Student: Which surface of the target does this nanobody cover?

Tutor: A patch of helix and neighbouring loop on the response regulator DrrA from Bacteroidota, where hydrophobic and charged side chains lie close together. The structures and binding effects are all predictions and may be mistaken.

Student: Here is the target: MKKKVLLCDNDPDIIEIVSLILSGKGFQVFISTNCEEVPQKIDKYDPDLIIMDLWIPEMGGEKATVLLKNTPKYQDIPVIILSANNEIENISKRSGADGFIAKPFEIKELVDKINSYINGGAK

And here is the starting binder: QLQLVESGGGLVQAGGSMRLSCAASGFISDLVMGWHRQAPGKQRELVAKIFITYTRYDDSVKGRFTISRDNTKNTVYLQMNSLKVEDTAVYYCAAALGVFSDDYDYWGQGTQVTVSS

The predicted pose of the binder on its target:
Amino acid sequence: MKKKVLLCDNDPDIIEIVSLILSGKGFQVFISTNCEEVPQKIDKYDPDLIIMDLWIPEMGGEKATVLLKNTPKYQDIPVIILSANNEIENISKRSGADGFIAKPFEIKELVDKINSYINGGAK
Amino acid sequence: QLQLVESGGGLVQAGGSMRLSCAASGFISDLVMGWHRQAPGKQRELVAKIFITYTRYDDSVKGRFTISRDNTKNTVYLQMNSLKVEDTAVYYCAAALGVFSDDYDYWGQGTQVTVSS
């Protein structure tokens, strides 16, 4: 198990369900429940990819993604936004996210999207 | 197309137990599986759902009903204990392709559960 995913979300159900999916597909999953912890979690776990919820406290996933993409140390880590928000595509583009996954999703959609960024590097 | 067939319904006295089974025609391991029920004159309502090991129950059945599944048999179960007259309904097995979806894509024909006082 080499590929590591940092999941940034504070909803316990989303955390449980997404962790079950990714662990079952051979990923190592780490959790951040707020934006303030994200840099420390990146430094500690060295994730291959970040899944970012839009409604994570305090600043929200859009601003958190902007900050990561503007920080040289973190800017090359793929960030996928995960949300039910109808504006997810526009939010992803303006935040600099590498991609997005709309809820609801199928397991294959989630896993294929993650693999496309981890295995292919940049988009 | 996935087909779902419920069995195990019937007549039971209040306080009794009953186990429903739902046999699927294909693999269910990656699906959200659920049991719904519809009492006469009421809207169909979710009773319980299962995804991998994640389960969720309607408040009216918590502690009394248990959803489980056997992926090797492509079968989902609903163990119903401490049955009440209010549990009388047609029970439907359902499956959803989308994780976090409110809509289920496949439905069984239903099985009647009648709880007598």

Both are numbered sequentially, with no antibody scheme, and every swap is in the binder. With F to Y at position 100, does the mutant hold on as well as before?

Tutor: No, it is predicted to hold less well. F100, in CDR3, nestles among the target's I14, I17, K103 and F105, whereas the mutant has no reliable placement. The added hydroxyl may be costly to bury in such greasy surroundings.

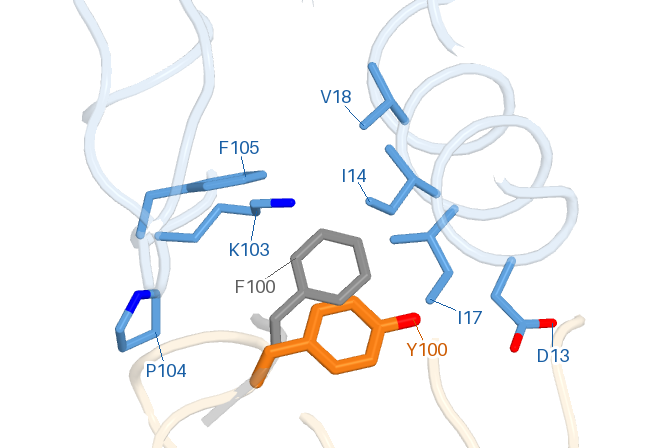
F to Y at position 100, overlaid on the earlier pose near target I14, I17 and F105, with the old side chain gray, the new one orange and target residues blue. Dashes in these pictures mark polar contacts in a single prediction; some don't hold up in repeat predictions, and the text doesn't count them.

Student: Is L to P at position 97 neutral for binding?

Tutor: No, it is predicted to be detrimental. L97 in CDR3 rests against the target's E106, and with proline the binding mode is uncertain. Proline restricts the backbone, which could distort the loop.

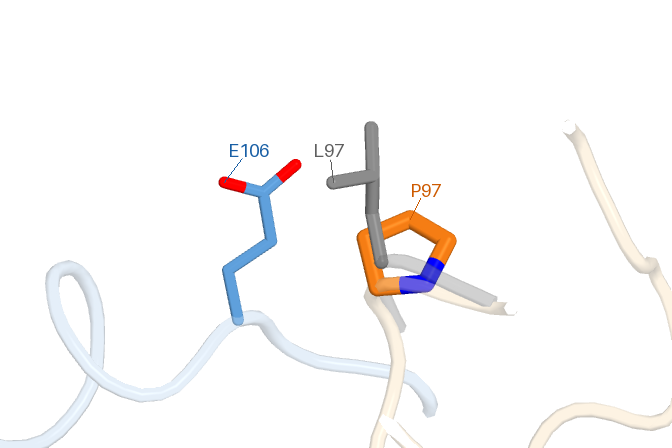
L to P at position 97, overlaid on the earlier pose beside target E106.

Student: Would F to S at position 51, together with F to G at position 100, hurt binding?

Tutor: Yes, it's predicted to hurt. F51 in CDR2 meets the target's I17, I21 and I107, adjoining the patch under the binder's F100. Without both rings, no convincing complex emerges, though this mutant cannot apportion the blame.

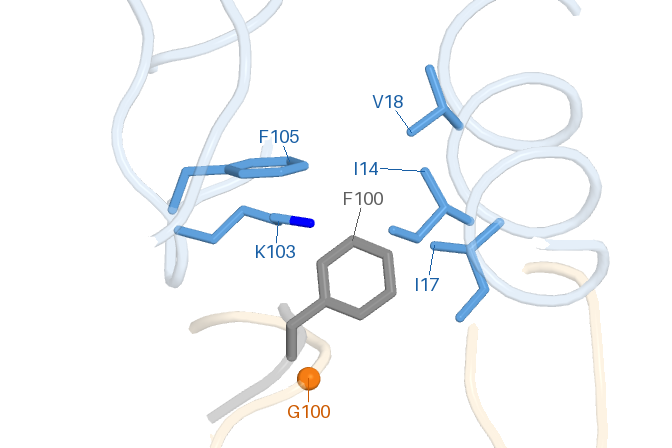
F to G at position 100, overlaid on the earlier pose near target I14, I17 and F105.

Student: Does the mutant with F to R at position 100 keep its grip?

Tutor: No, its predicted grip is weaker. The ring's contacts with the target's I14, I17 and F105 give way to an uncertain fit. A charged group probably suits this hydrophobic patch poorly.

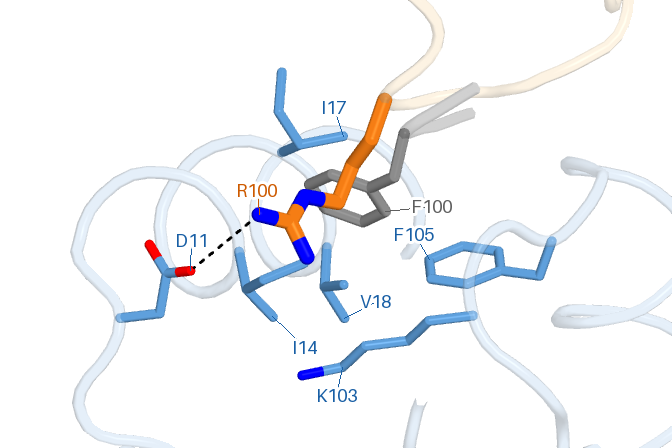
F to R at position 100, with target D11, I14, I17 and F105.

Student: Is R to K at position 56 a neutral swap?

Tutor: No, it is predicted to be beneficial. R56 in CDR2 only grazes the target's D13, while lysine forms a salt bridge with it, perhaps because the shorter side chain positions its charge better. The binder's F100 also gains contact with the target's V18. This mutant replaces the start as the best design so far.

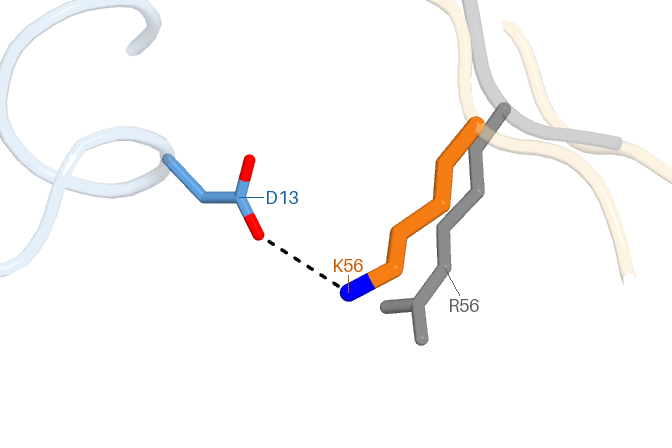
R to K at position 56, with target D13.

Student: Would F to N at position 100 hurt how that design sticks?

Tutor: Yes, it's predicted to hurt badly. F100 now touches the target's I14, I17, V18, K103 and F105, and the mutant cannot be placed with confidence. Small, polar asparagine is presumably a poor substitute for a broad nonpolar face.

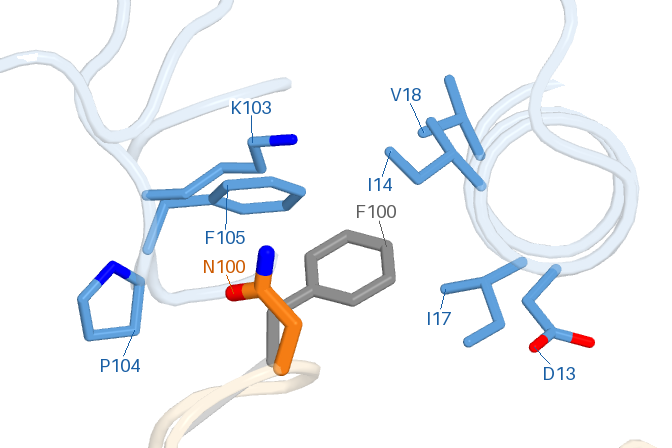
F to N at position 100, overlaid on the earlier pose near target I14, I17, V18 and F105.

Student: With Y to L at position 54, does the binder hold on as well?

Tutor: No, far less well in the prediction. Y54 in CDR2 lies along the target's D13, E16 and I17 and hydrogen bonds to D13. Leucine leaves the docking unresolved, possibly because its branched shape cannot replace the flat ring.

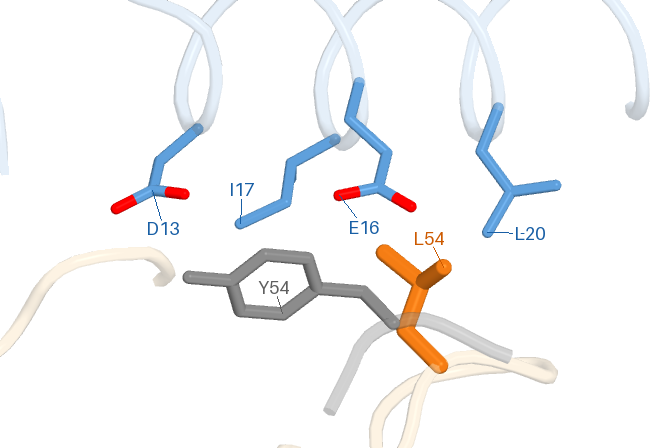
Y to L at position 54, with target D13, E16, I17 and L20.

Student: Is D to E at position 30 neutral?

Tutor: No, it is predicted to be strongly detrimental. D30 in CDR1 leans on the target's I107, and the mutant finds no dependable orientation. The swap keeps the charge and adds just one methylene, so the contacts don't explain a loss this large.

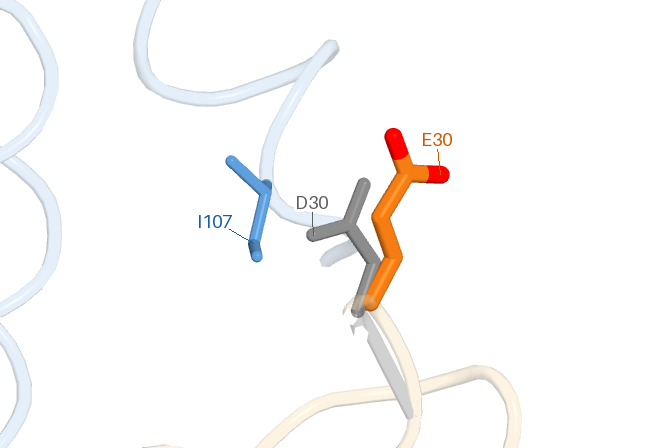
D to E at position 30, overlaid on the earlier pose beside target I107.

Student: Would Y to K at position 54 hurt?

Tutor: Yes, a large loss is predicted. Lysine might seem a match for the target's acidic D13 and E16, yet no trustworthy arrangement replaces tyrosine's contacts with them and I17. The ring's surface seems to matter more than an opposite charge.

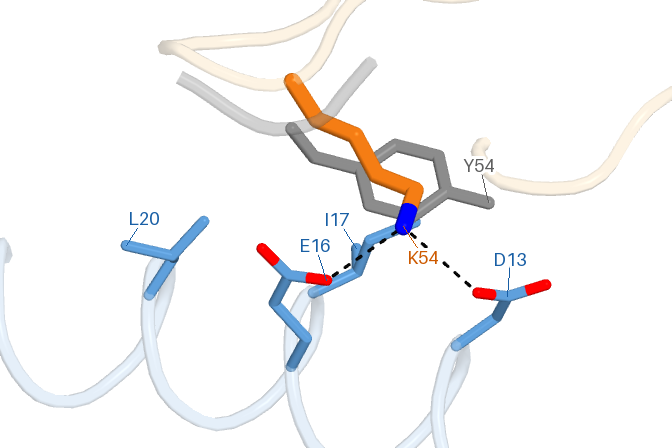
Y to K at position 54, with target D13, E16, I17 and L20.

Student: Does the mutant with D to R at position 103 hold on as well as before?

Tutor: Yes, and it is predicted to do even better, so R103 joins K56 in the best design so far. Neither side chain at this CDR3 position makes lasting contact with the target, so the contacts offer no explanation. Longer-range electrostatics or loop shape could be involved.

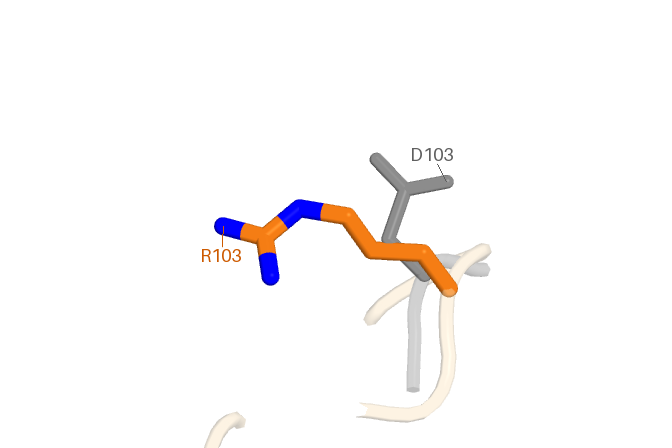
D to R at position 103, with no target residue close enough to draw.

Student: Is F to V at position 51 neutral as far as binding goes?

Tutor: No, it's a predicted benefit, and V51 is carried forward. Phenylalanine presses against the target's I17, I21 and I107, while valine merely brushes I17. However, the binder's D30 gains a salt bridge to the target's K25, and the binder's V99 reaches the target's I107. Less bulk may let the neighbouring loops settle better.

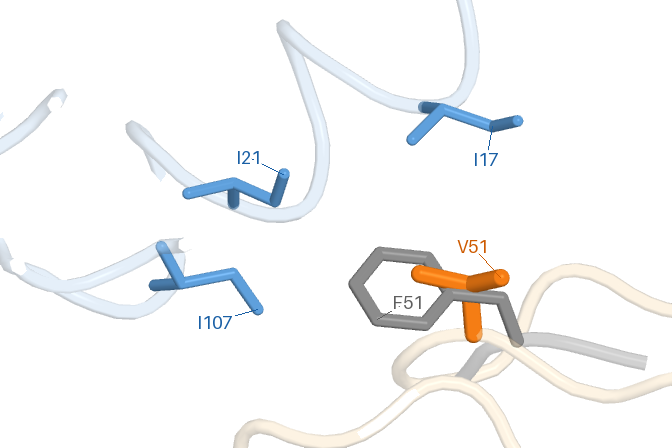
F to V at position 51, with target I17, I21 and I107.

Student: Would I to P at position 52 hurt binding?

Tutor: Yes, it's expected to hurt greatly. I52 in CDR2 sits against the target's L20, and the proline mutant has no well-defined position on the target. It probably sacrifices a hydrophobic contact and may also bend the loop.

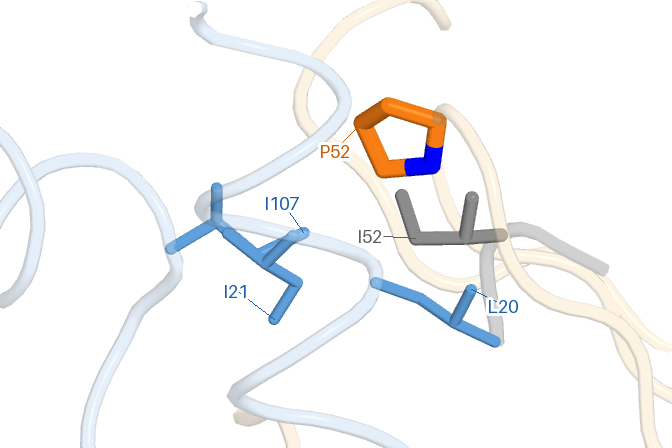
I to P at position 52, with target L20, I21 and I107.

Student: With V to Y at position 99, is the hold as good?

Tutor: No, it is predicted to be far weaker. V99 in CDR3 touches the target's I21, F105 and I107, with a hydrogen bond from its backbone to that of F105. Tyrosine keeps all this and adds the target's I17, which the binder's V51 also meets more fully. The contacts don't account for the loss, though crowding is a possibility.

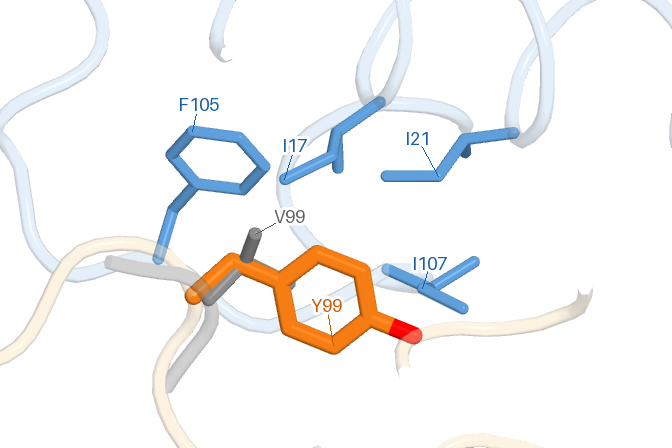
V to Y at position 99, with target I17, I21, F105 and I107.

Student: Is Y to L at position 54, combined with F to G at position 100, neutral?

Tutor: No, the pair is predicted to be very detrimental. Leucine retains contact with the target's E16 and I17 but loses D13, and glycine only skims the patch the ring covers. The binder's K56 gains a salt bridge to the target's E16, and its V99 trades the target's I107 for I17, but its D30 loses the target's K25 and I107. Removing both rings appears to shift the whole interface.

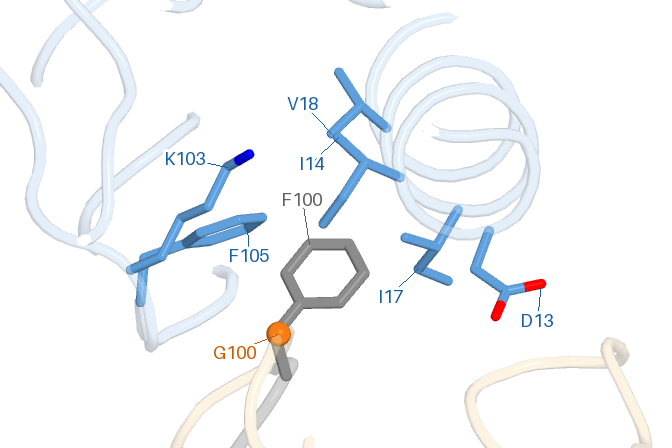
F to G at position 100, with target I14, I17, V18, K103 and F105.

Student: Would D to E at position 30, together with Y to W at position 54, hurt?

Tutor: No, it is actually predicted to help, and both swaps enter the best design so far. E30 keeps aspartate's salt bridge to the target's K25 and its contact with I107. W54 covers the target's D13, E16 and I17 as tyrosine does, without the hydrogen bond. Neither these contacts nor this mutant alone can say which swap helps.

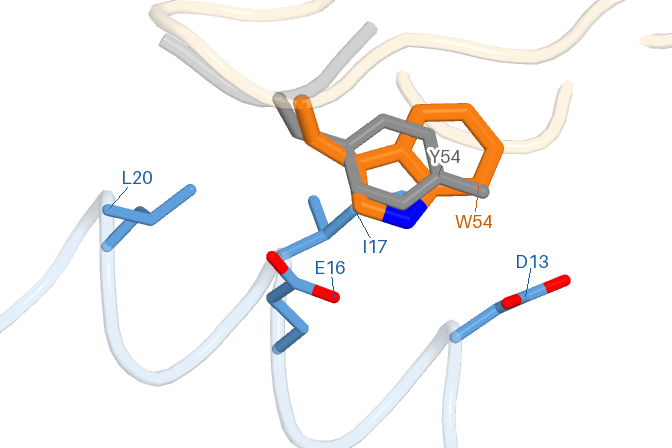
Y to W at position 54, with target D13, E16, I17 and L20.

Student: With W to Y at position 54, does the binder still hold on as well?

Tutor: Yes, about as well in the prediction, so W54 stays. Tyrosine covers the same residues and restores the hydrogen bond to the target's D13, with no evident advantage. That points to the binder's E30 as the source of the preceding gain, despite its earlier failure. The binder has since acquired V51 and R103, and perhaps glutamate pays off only once the target's K25 is within reach.

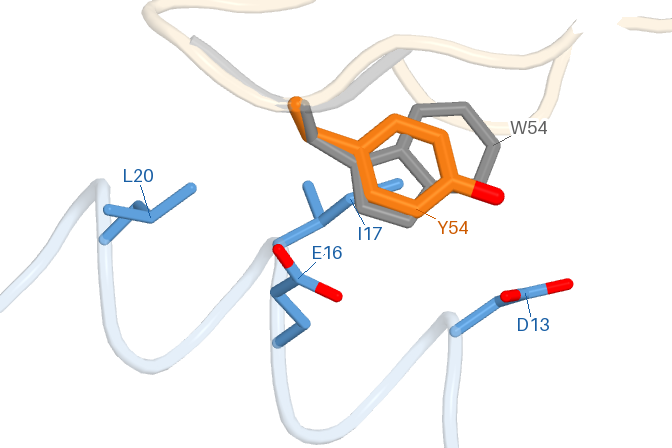
W to Y at position 54, with target D13, E16, I17 and L20.

Student: Which design comes out best overall?

Tutor: The one carrying E30, V51, W54, K56 and R103, which has a confidently modelled interface and is predicted to bind far better than the start: QLQLVESGGGLVQAGGSMRLSCAASGFISELVMGWHRQAPGKQRELVAKIVITWTKYDDSVKGRFTISRDNTKNTVYLQMNSLKVEDTAVYYCAAALGVFSDRYDYWGQGTQVTVSS

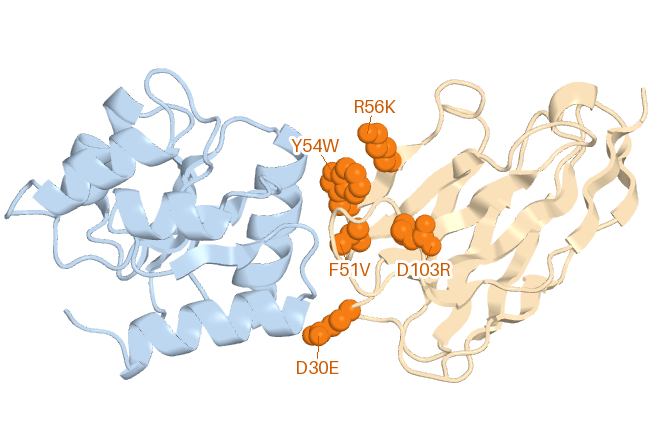
The whole final complex, with the target pale blue, the binder pale orange and side chains that differ from the start as orange spheres.

Student: What does this target want from a binder?

Tutor: The predictions favor phenylalanine at binder position 100, against the target's I14, I17, V18, K103 and F105, and tryptophan or tyrosine at 54, across the target's D13, E16 and I17. Around those rings, the binder's I52 covers the target's L20 and I21, its V99 pairs backbones with the target's F105, and its L97 and S101 rest on the target's E106 and P104.

They also favor valine over phenylalanine at binder position 51, arginine at 103 and, in that setting, glutamate at 30 facing the target's K25. Lysine is preferred at 56, although its salt bridge is not among the final design's contacts. They argue against proline at 52 or 97, bulky tyrosine at 99, leucine or lysine at 54, and polar or charged replacements at 100, even one that adds only a hydroxyl.